# Editing a nanobody against a Shuttleworthia protein

The surface this nanobody covers centres on a helix that mixes charged, polar and nonpolar side chains, flanked by a strand and loops. It belongs to a dinitrogenase iron-molybdenum cofactor biosynthesis domain-containing protein from Shuttleworthia.

Target sequence: MPDRRIPMGLNYVAVTYDAGKPIPRFEKASYFNIYYVKAGKYSHGQMLSTLDIPADQLVDQLTAMRIKRVIARDFAPKSMALLRKAGIEFYGFSGGTDAAIAAYTRGELSPL

Starting nanobody: QVQLVESGGGLVQAGGSLRLSCVVSGSYSNVIAWGWYRQAPGKQRELVAAILSNGYTYYVDSVKGRFTISKDNAKKTVYLQMNSLKPEDTADYFCNLMIREEGIRDVWGQGTQVTVSS

In silico complex, binder last:
């Protein structure tokens, strides 16, 4: 293995997104909103399309981007198993995107 | 065994363009993604662009609109077209193949230097 570790992704969090709606369940989202989180602060990065992507490919998308944390309203059992196998922490939240990432950043969410 | 060899780096003036190539040789399966990463002196390696096996593409915000990742399956080659280059794009650029074997495995090339002068 190369000795060059990749520390990226530790501070990035994906949040499911549908415009004008509370954050959707993992498998039903149109987008991931990607946030950078450090030192109690967050900033929005970019939005990634997830429309019509099966759960295993959604997990591969997060893996390829080195994202280790995801927030959604909820997760199907198959998605939870895939996320665990990929080493991705996942969190449930009911509410809007900004509220979800703010609660996460304040340490108010526990992984499922 | 799989090996990645990058080429196409060099010195270019700001505003210029370069095309990086990554030739993949050997046998592999279960590809998750093809990627380009970069590392500037004193900084951590960062993902620049990726193509997932389902065709989805990703770009870091700082290069979006300027860089394009593509691949040619017949040539087993992944490209990074870099336009409108800025001094802050100066870095070693590394090709990556991410595959699923037992767990996630990264295969890296040796890197190709890109230097953008002002």
């Amino acid at each position: 293995m190369p000795d060059r570790r990749i520390p990226m992704g530790l501070n990035y969090v994906a949040v499911t997104y549908d415009a004008g709606k509370p954050i959707p369940r993992f498998e039903k989202a149109s987008y991931f909103n990607i946030y950078y989180v450090k030192a109690g602060k967050y900033s929005h990065g970019q939005m990634l399309s997830t429309l019509d992507i099966p759960a295993d490919q959604l997990v591969d998308q997060l893996t390829a981007m080195r994202i280790k944390r995801v927030i959604a309203r909820d997760f199907a059992p198959k998605s939870m198993a895939l996320l665990r196998k990929a080493g991705i922490e996942f969190y449930g939240f009911s509410g809007g995107t900004d509220a979800a990432i703010a609660a996460y950043t304040r340490g108010e969410l526990s992984p499922l | 065994q799989v090996q990645l060899v990058e080429s196409g780096g060099g010195l270019v003036q700001a505003g210029g363009s370069l095309r990086l190539s990554c030739v993949v040789s050997g046998s592999y399966s279960n590809v998750i993604a093809w990627g380009w990463y970069r590392q500037a002196p004193g900084k951590q390696r960062e993902l620049v662009a990726a193509i997932l096996s389902n065709g989805y593409t990703y770009y870091v915000d700082s290069v979006k609109g300027r860089f394009t990742i593509s691949k040619d399956n017949a040539k087993k080659t992944v490209y990074l077209q870099m336009n409108s280059l800025k001094p802050e794009d100066t870095a070693d650029y590394f090709c990556n193949l991410m595959i699923r074997e037992e767990g996630i495995r990264d295969v890296w090339g040796q890197g190709t230097q890109v230097t953008v002068s002002s």

Numbering is sequential along each chain and follows no antibody scheme. The binder's three variable loops, CDR1 to CDR3, lie mainly along the target from Gln57 to Arg66, while its framework reaches the target's N-terminal segment. Every structure and outcome here is a computer prediction, with no binding measured. Each variant is built on the best design so far, called the parent.

## Tyrosine in place of Leu52, isoleucine in place of Tyr59

In CDR2, Leu52 rests on the target's Gln61 and Ala64, and the backbone of Tyr59 hydrogen-bonds to target Gln46. Introduce tyrosine and isoleucine there and what you get is a steep decline in predicted binding. The variant has no reliable placement on the target, so there are no new contacts to read. A ring at 52 may crowd the helix, though either edit could be responsible. Both are dropped.

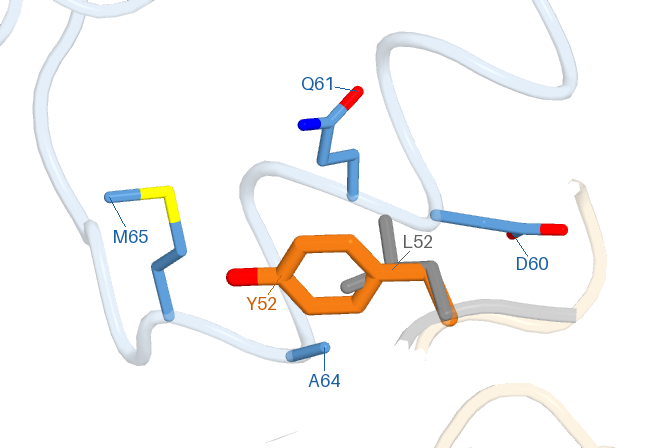
Tyrosine in place of Leu52, with the old side chain gray, the new one orange, and target Asp60, Gln61, Ala64 and Met65 blue. Dashes in these pictures mark polar contacts in a single prediction; the text follows the consensus of the predictions, so the two can differ.

## Tryptophan in place of Tyr56, isoleucine in place of Met98

Tyr56 in CDR2 touches the target's Leu48 and Gln61, while Met98 in CDR3 lies across target Thr63, Ala64 and Arg66. The binder bearing these edits is predicted to engage the target more tightly than the parent does. Trp56 meets target Ile53, Gln61 and Met65, and Ile98 touches only Arg66. The broader ring plausibly covers this largely nonpolar patch better, although its contribution cannot be separated from that of isoleucine. Both edits carry forward.

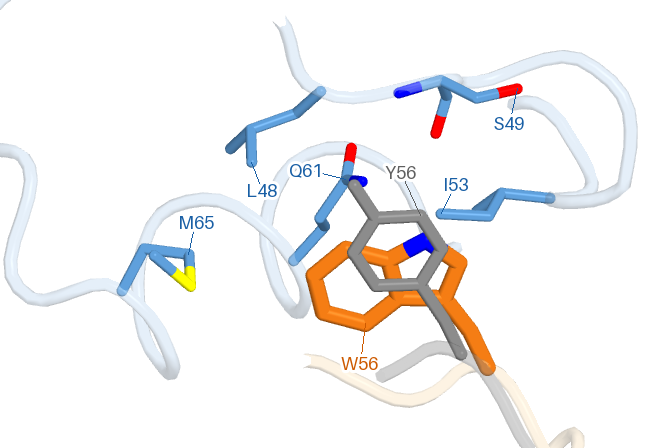
Tryptophan in place of Tyr56, beside target Leu48, Ser49, Ile53, Gln61 and Met65.

## Serine in place of Asn54, valine in place of Ile104

Asn54 in CDR2 leans on and hydrogen-bonds to target Gln57, and Ile104 in CDR3 touches target Thr63 and Ala86. Per the model, the pair of edits probably enhances recognition of the target. Ser54 bonds to Gln57 through both backbone and side chain, while Val104 keeps isoleucine's partners. Serine's short reach may suit a close approach to Gln57. This variant becomes the parent.

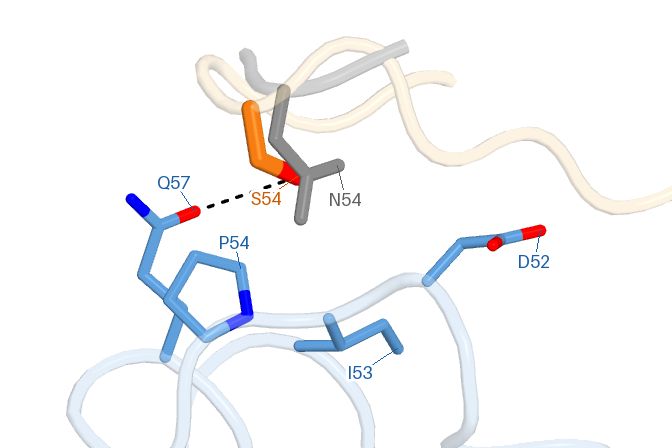
Serine in place of Asn54, near target Asp52, Ile53, Pro54 and Gln57.

## Isoleucine in place of Leu52, tyrosine in place of Arg100

The parent's Leu52 sits against target Asp60 and Gln61, and Arg100 in CDR3 forms a salt bridge with that same aspartate. Make both edits and what you get is an improvement in modelled binding. Ile52 keeps leucine's neighbours, while Tyr100 gives up the bridge and lies against target Lys85. The binder's Trp108 gains contact with target Ile6, and its Val104 leaves target Thr63.

Water competes for exposed charges, so the bridge may be worth less than it looks, and a ring can shelter lysine's hydrocarbon stem. Both edits join the parent.

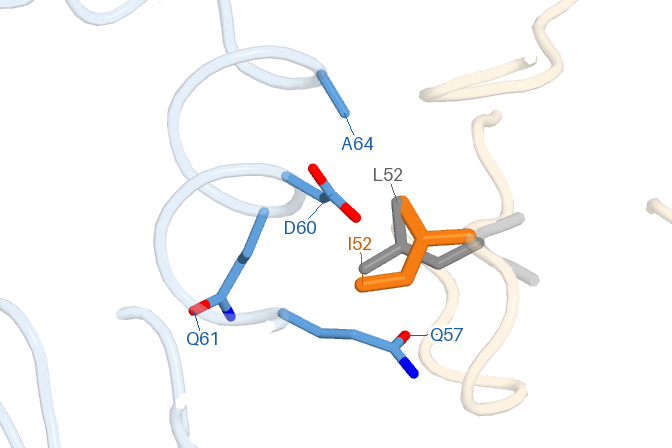
Isoleucine in place of Leu52, with target Gln57, Asp60, Gln61 and Ala64.

## Valine in place of Ile32, glutamine in place of Ser53

Ile32 in CDR1 contacts target Asp60 and Thr63, whereas Ser53 in CDR2 only grazes target Gln57. The binder bearing these edits is expected to engage the target about as tightly as the parent does. Val32 retains both contacts, Gln53 stays peripheral, and the binder's Tyr100 gains a hydrogen bond to Asp60. Valine apparently preserves enough of isoleucine's branched shape. The parent stays.

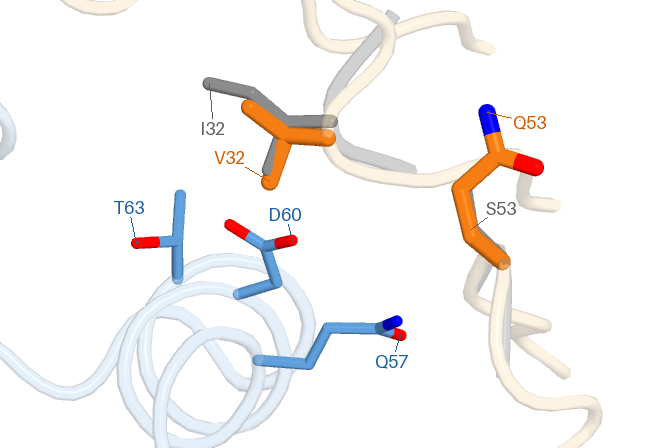
Valine in place of Ile32 and glutamine in place of Ser53, with target Gln57, Asp60 and Thr63.

## Asparagine in place of Ser54, arginine in place of Tyr100

These edits restore two starting residues where Ser54 bonds to target Gln57 and Tyr100 touches target Lys85. Per the model, they probably impair recognition. Arg100 recovers its bridge to target Asp60. Asn54 bonds to the backbone of target Asp52 and merely touches Gln57, while the binder's Ile52 loses Asp60. The new polar links seem not to repay what is lost, and neither edit is kept.

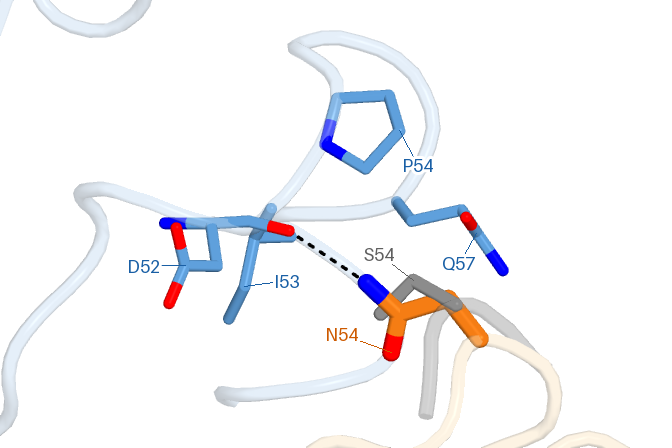
Asparagine in place of Ser54, near target Asp52, Ile53, Pro54 and Gln57.

## Threonine in place of Ser54, methionine in place of Ile98

In the parent, Ser54 holds target Gln57, and Ile98 now contacts target Thr63 and Arg66. Introduce threonine and methionine and what you get is a large decline in predicted binding. The binder shifts, and Thr54 scarcely reaches Gln57, although Met98 keeps both partners. Threonine's extra methyl may spoil the hydrogen-bond geometry, but the more flexible methionine could also contribute. Both are discarded.

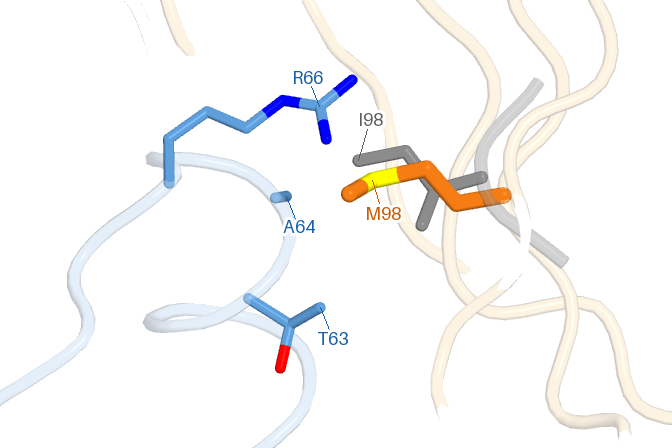
Methionine in place of Ile98, beside target Thr63, Ala64 and Arg66.

## Phenylalanine in place of Ile98, tyrosine in place of Val104

Within CDR3, Ile98 rests on target Thr63 and Arg66, and Val104 on target Ala86. The binder bearing both rings is predicted to engage the target far less tightly than the parent does. No trustworthy arrangement emerges. One possibility is that phenylalanine is too bulky beside Arg66, which several binder residues already surround. The parent is retained.

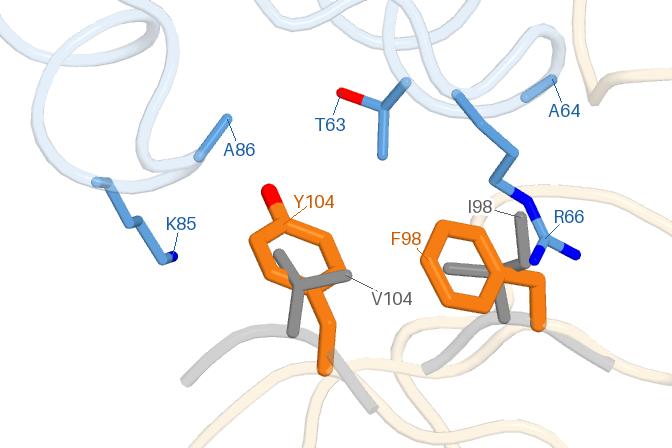
Phenylalanine in place of Ile98 and tyrosine in place of Val104, with target Thr63, Ala64, Arg66, Lys85 and Ala86.

## Phenylalanine in place of Ile52, asparagine in place of Ser54

The binder's Ile52 fits against target Asp60 and Gln61, next to the bonds from Ser54 to target Gln57. Per the model, these edits probably impair recognition severely, and they are dropped. The binder's position becomes uncertain, as it does with tyrosine at 52. That suggests too little room for a ring, though neither ring is tested alone.

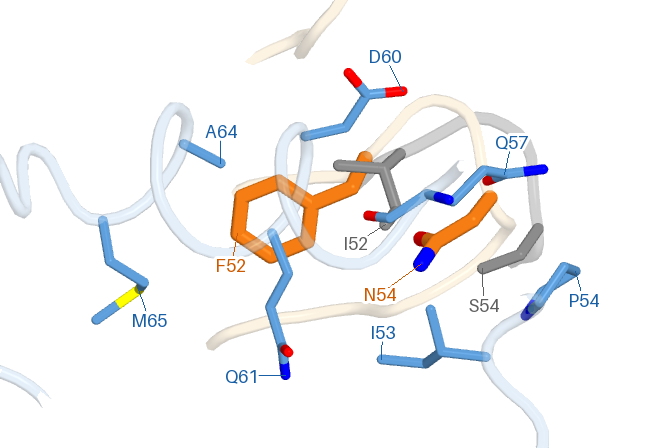
Overlay of phenylalanine in place of Ile52 and asparagine in place of Ser54, with target residues including Gln57, Asp60, Gln61 and Ala64.

## Serine in place of Ile32, glutamine in place of Ser54

The parent's Ile32 covers target Asp60 and Thr63, and its Ser54 bonds to target Gln57. Introduce this pair and what you get is a sharp fall in computed binding. The binder moves, and neither new residue keeps a consistent contact. Serine probably offers too little packing surface at 32, while glutamine may be too long at 54. Neither carries forward.

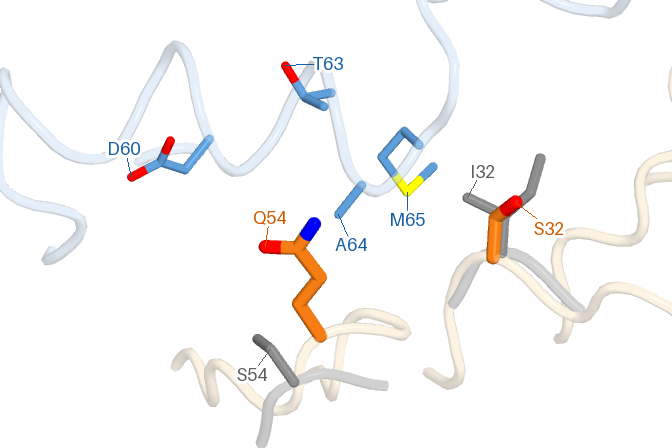
Overlay of glutamine in place of Ser54 and serine in place of Ile32, with target Asp60, Thr63, Ala64 and Met65.

## Leucine in place of Tyr58, proline in place of Val104

Tyr58 in CDR2 lies on target Met65, and Val104 on target Ala86. The binder bearing these edits is expected to engage the target much less tightly than the parent does. In a shifted complex, Leu58 touches target Tyr12 and Met65, Pro104 touches target Thr63, and the binder's Trp108 loses target Ile6. Removing the ring or constraining CDR3 with proline could each displace the binder. The parent stands.

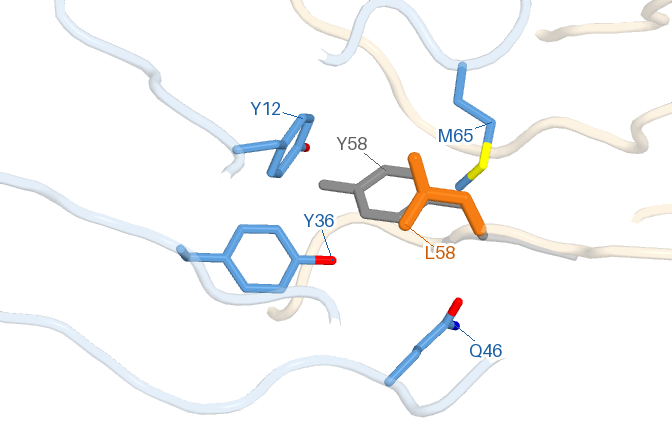
Overlay of leucine in place of Tyr58, with target Tyr12, Tyr36, Gln46 and Met65.

## Leucine in place of Ser54, aspartate in place of Tyr100

The binder's Ser54 and Tyr100 engage target Gln57 and Lys85, respectively. Per the model, replacing them this way probably impairs recognition greatly. With no dependable complex to inspect, any reason is conjecture: leucine's side chain cannot hydrogen-bond, and aspartate might be repelled by target Asp60. Both edits are set aside.

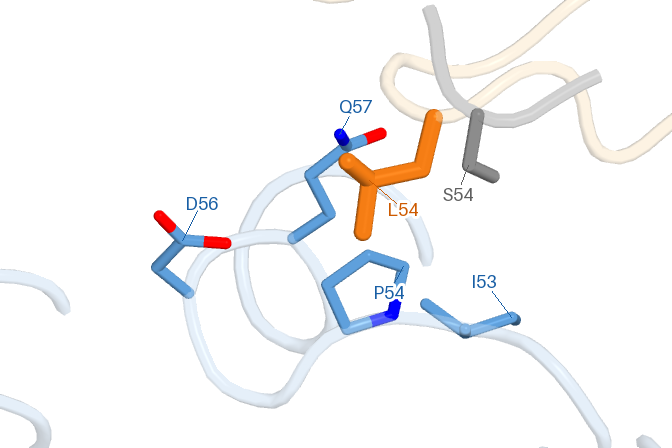
Overlay of leucine in place of Ser54, with target Ile53, Pro54, Asp56 and Gln57.

## Glutamine in place of Ser53, tyrosine in place of Val104

The parent's Ser53 skims target Gln57, and its Val104 meets target Ala86. Introduce glutamine and tyrosine and what you get is essentially no shift in predicted binding, so the parent stays. Gln53 remains marginal, while Tyr104 spreads over target Thr63, Lys85 and Ala86 without evident benefit. Since tyrosine is tolerated here, phenylalanine at 98 is the likelier cause of the earlier two-ring loss.

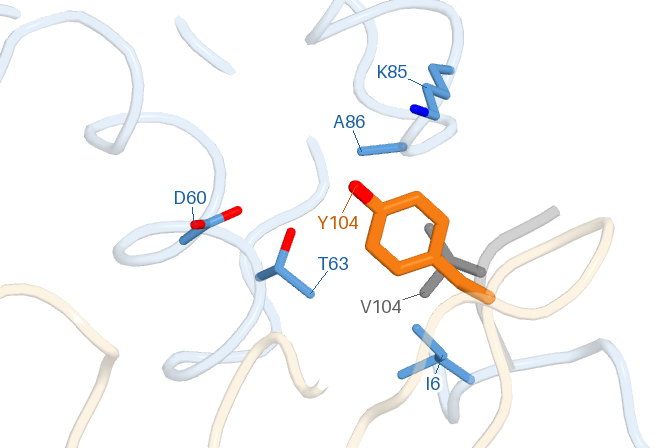
Tyrosine in place of Val104, with target Ile6, Asp60, Thr63, Lys85 and Ala86.

## Glycine in place of Ser53, isoleucine in place of Tyr100

Ser53 of the binder has little contact with target Gln57, and Tyr100 leans on target Lys85. The binder bearing these edits is predicted to engage the target about as tightly as the parent does. Gly53 remains at the fringe, and Ile100 touches target Lys85 and Ala86, suggesting that nonpolar packing at 100 needs no ring. The parent is unchanged.

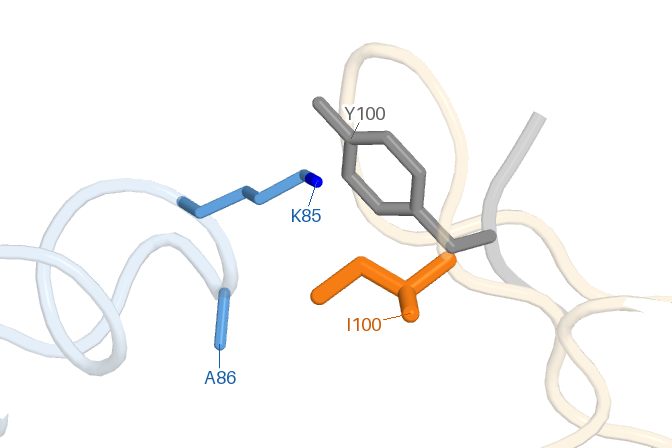
Isoleucine in place of Tyr100, beside target Lys85 and Ala86.

## Phenylalanine in place of Ala50, valine in place of Trp56

In CDR2, Ala50 just brushes target Ala64, while Trp56 spans target Ile53, Gln61 and Met65. Per the model, these edits probably impair recognition. Phe50 reaches target Gln61, Ala64 and Met65, and Val56 touches target Asp52 and Ile53. However, the binder's Ala33 and Ile52 lose Ala64 and Gln61, respectively. The relocated bulk may disturb neighbouring packing without making up for the tryptophan. Neither edit is kept.

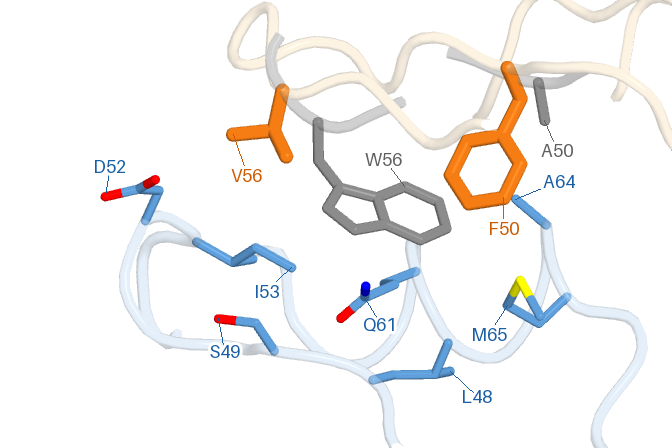
Valine in place of Trp56 and phenylalanine in place of Ala50, with target residues including Asp52, Ile53, Gln61, Ala64 and Met65.

## Isoleucine in place of Ser53, leucine in place of Val104

The parent's Ser53 lies at the edge of target Gln57, and its Val104 against target Ala86. Introduce these larger side chains and what you get is a decline in modelled binding. Both keep the same partners, and the binder's Arg45 stops packing against target Arg4. The contacts offer no clear explanation, and the edits are dropped.

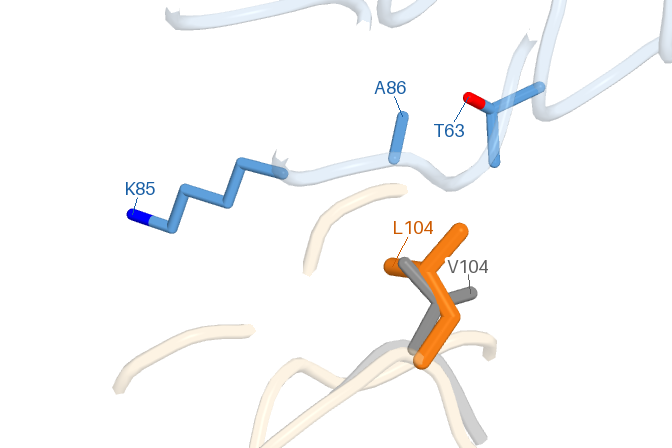
Leucine in place of Val104, with target Thr63, Lys85 and Ala86.

## What this target wants from a binder

The best design carries isoleucine in place of Leu52, serine in place of Asn54, tryptophan in place of Tyr56, isoleucine in place of Met98, tyrosine in place of Arg100 and valine in place of Ile104. It is predicted to bind far better than the start, with a confidently modelled interface.

Final nanobody: QVQLVESGGGLVQAGGSLRLSCVVSGSYSNVIAWGWYRQAPGKQRELVAAIISSGWTYYVDSVKGRFTISKDNAKKTVYLQMNSLKPEDTADYFCNLIIYEEGVRDVWGQGTQVTVSS

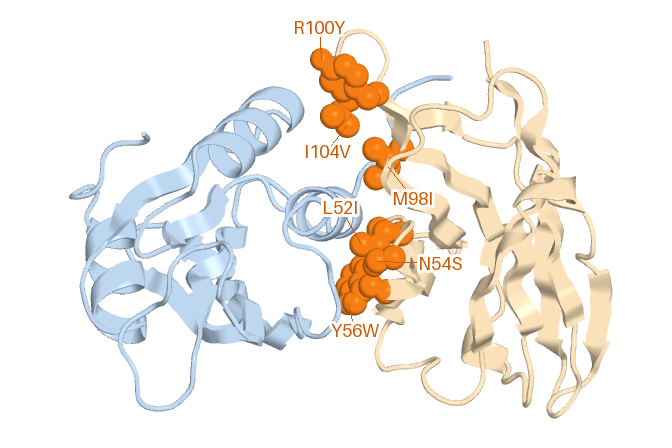
The final complex, with the target pale blue, the binder pale orange and side chains that differ from the start as orange spheres.

The predictions favor compact, branched nonpolar residues at binder positions 32, 52 and 98, along the target helix. They also favor serine at 54 to bond with target Gln57, and a broad ring at 56 over target Ile53, Gln61 and Met65. The binder's Tyr37, Asn96 and Asp106 supply polar partners for target Arg66, and its Leu47 and Tyr58 cover Met65, though of these only Tyr58 is varied. Binder positions 53, 100 and 104 allow some latitude, with tyrosine or isoleucine at 100 and valine or tyrosine at 104 facing target Lys85 and Ala86.

The predictions disfavor rings at 52 or 98, larger residues at 54, serine at 32, loss of the rings at 56 or 58, aspartate at 100 and proline at 104. Because every variant pairs two edits, each of these single-position preferences remains an inference.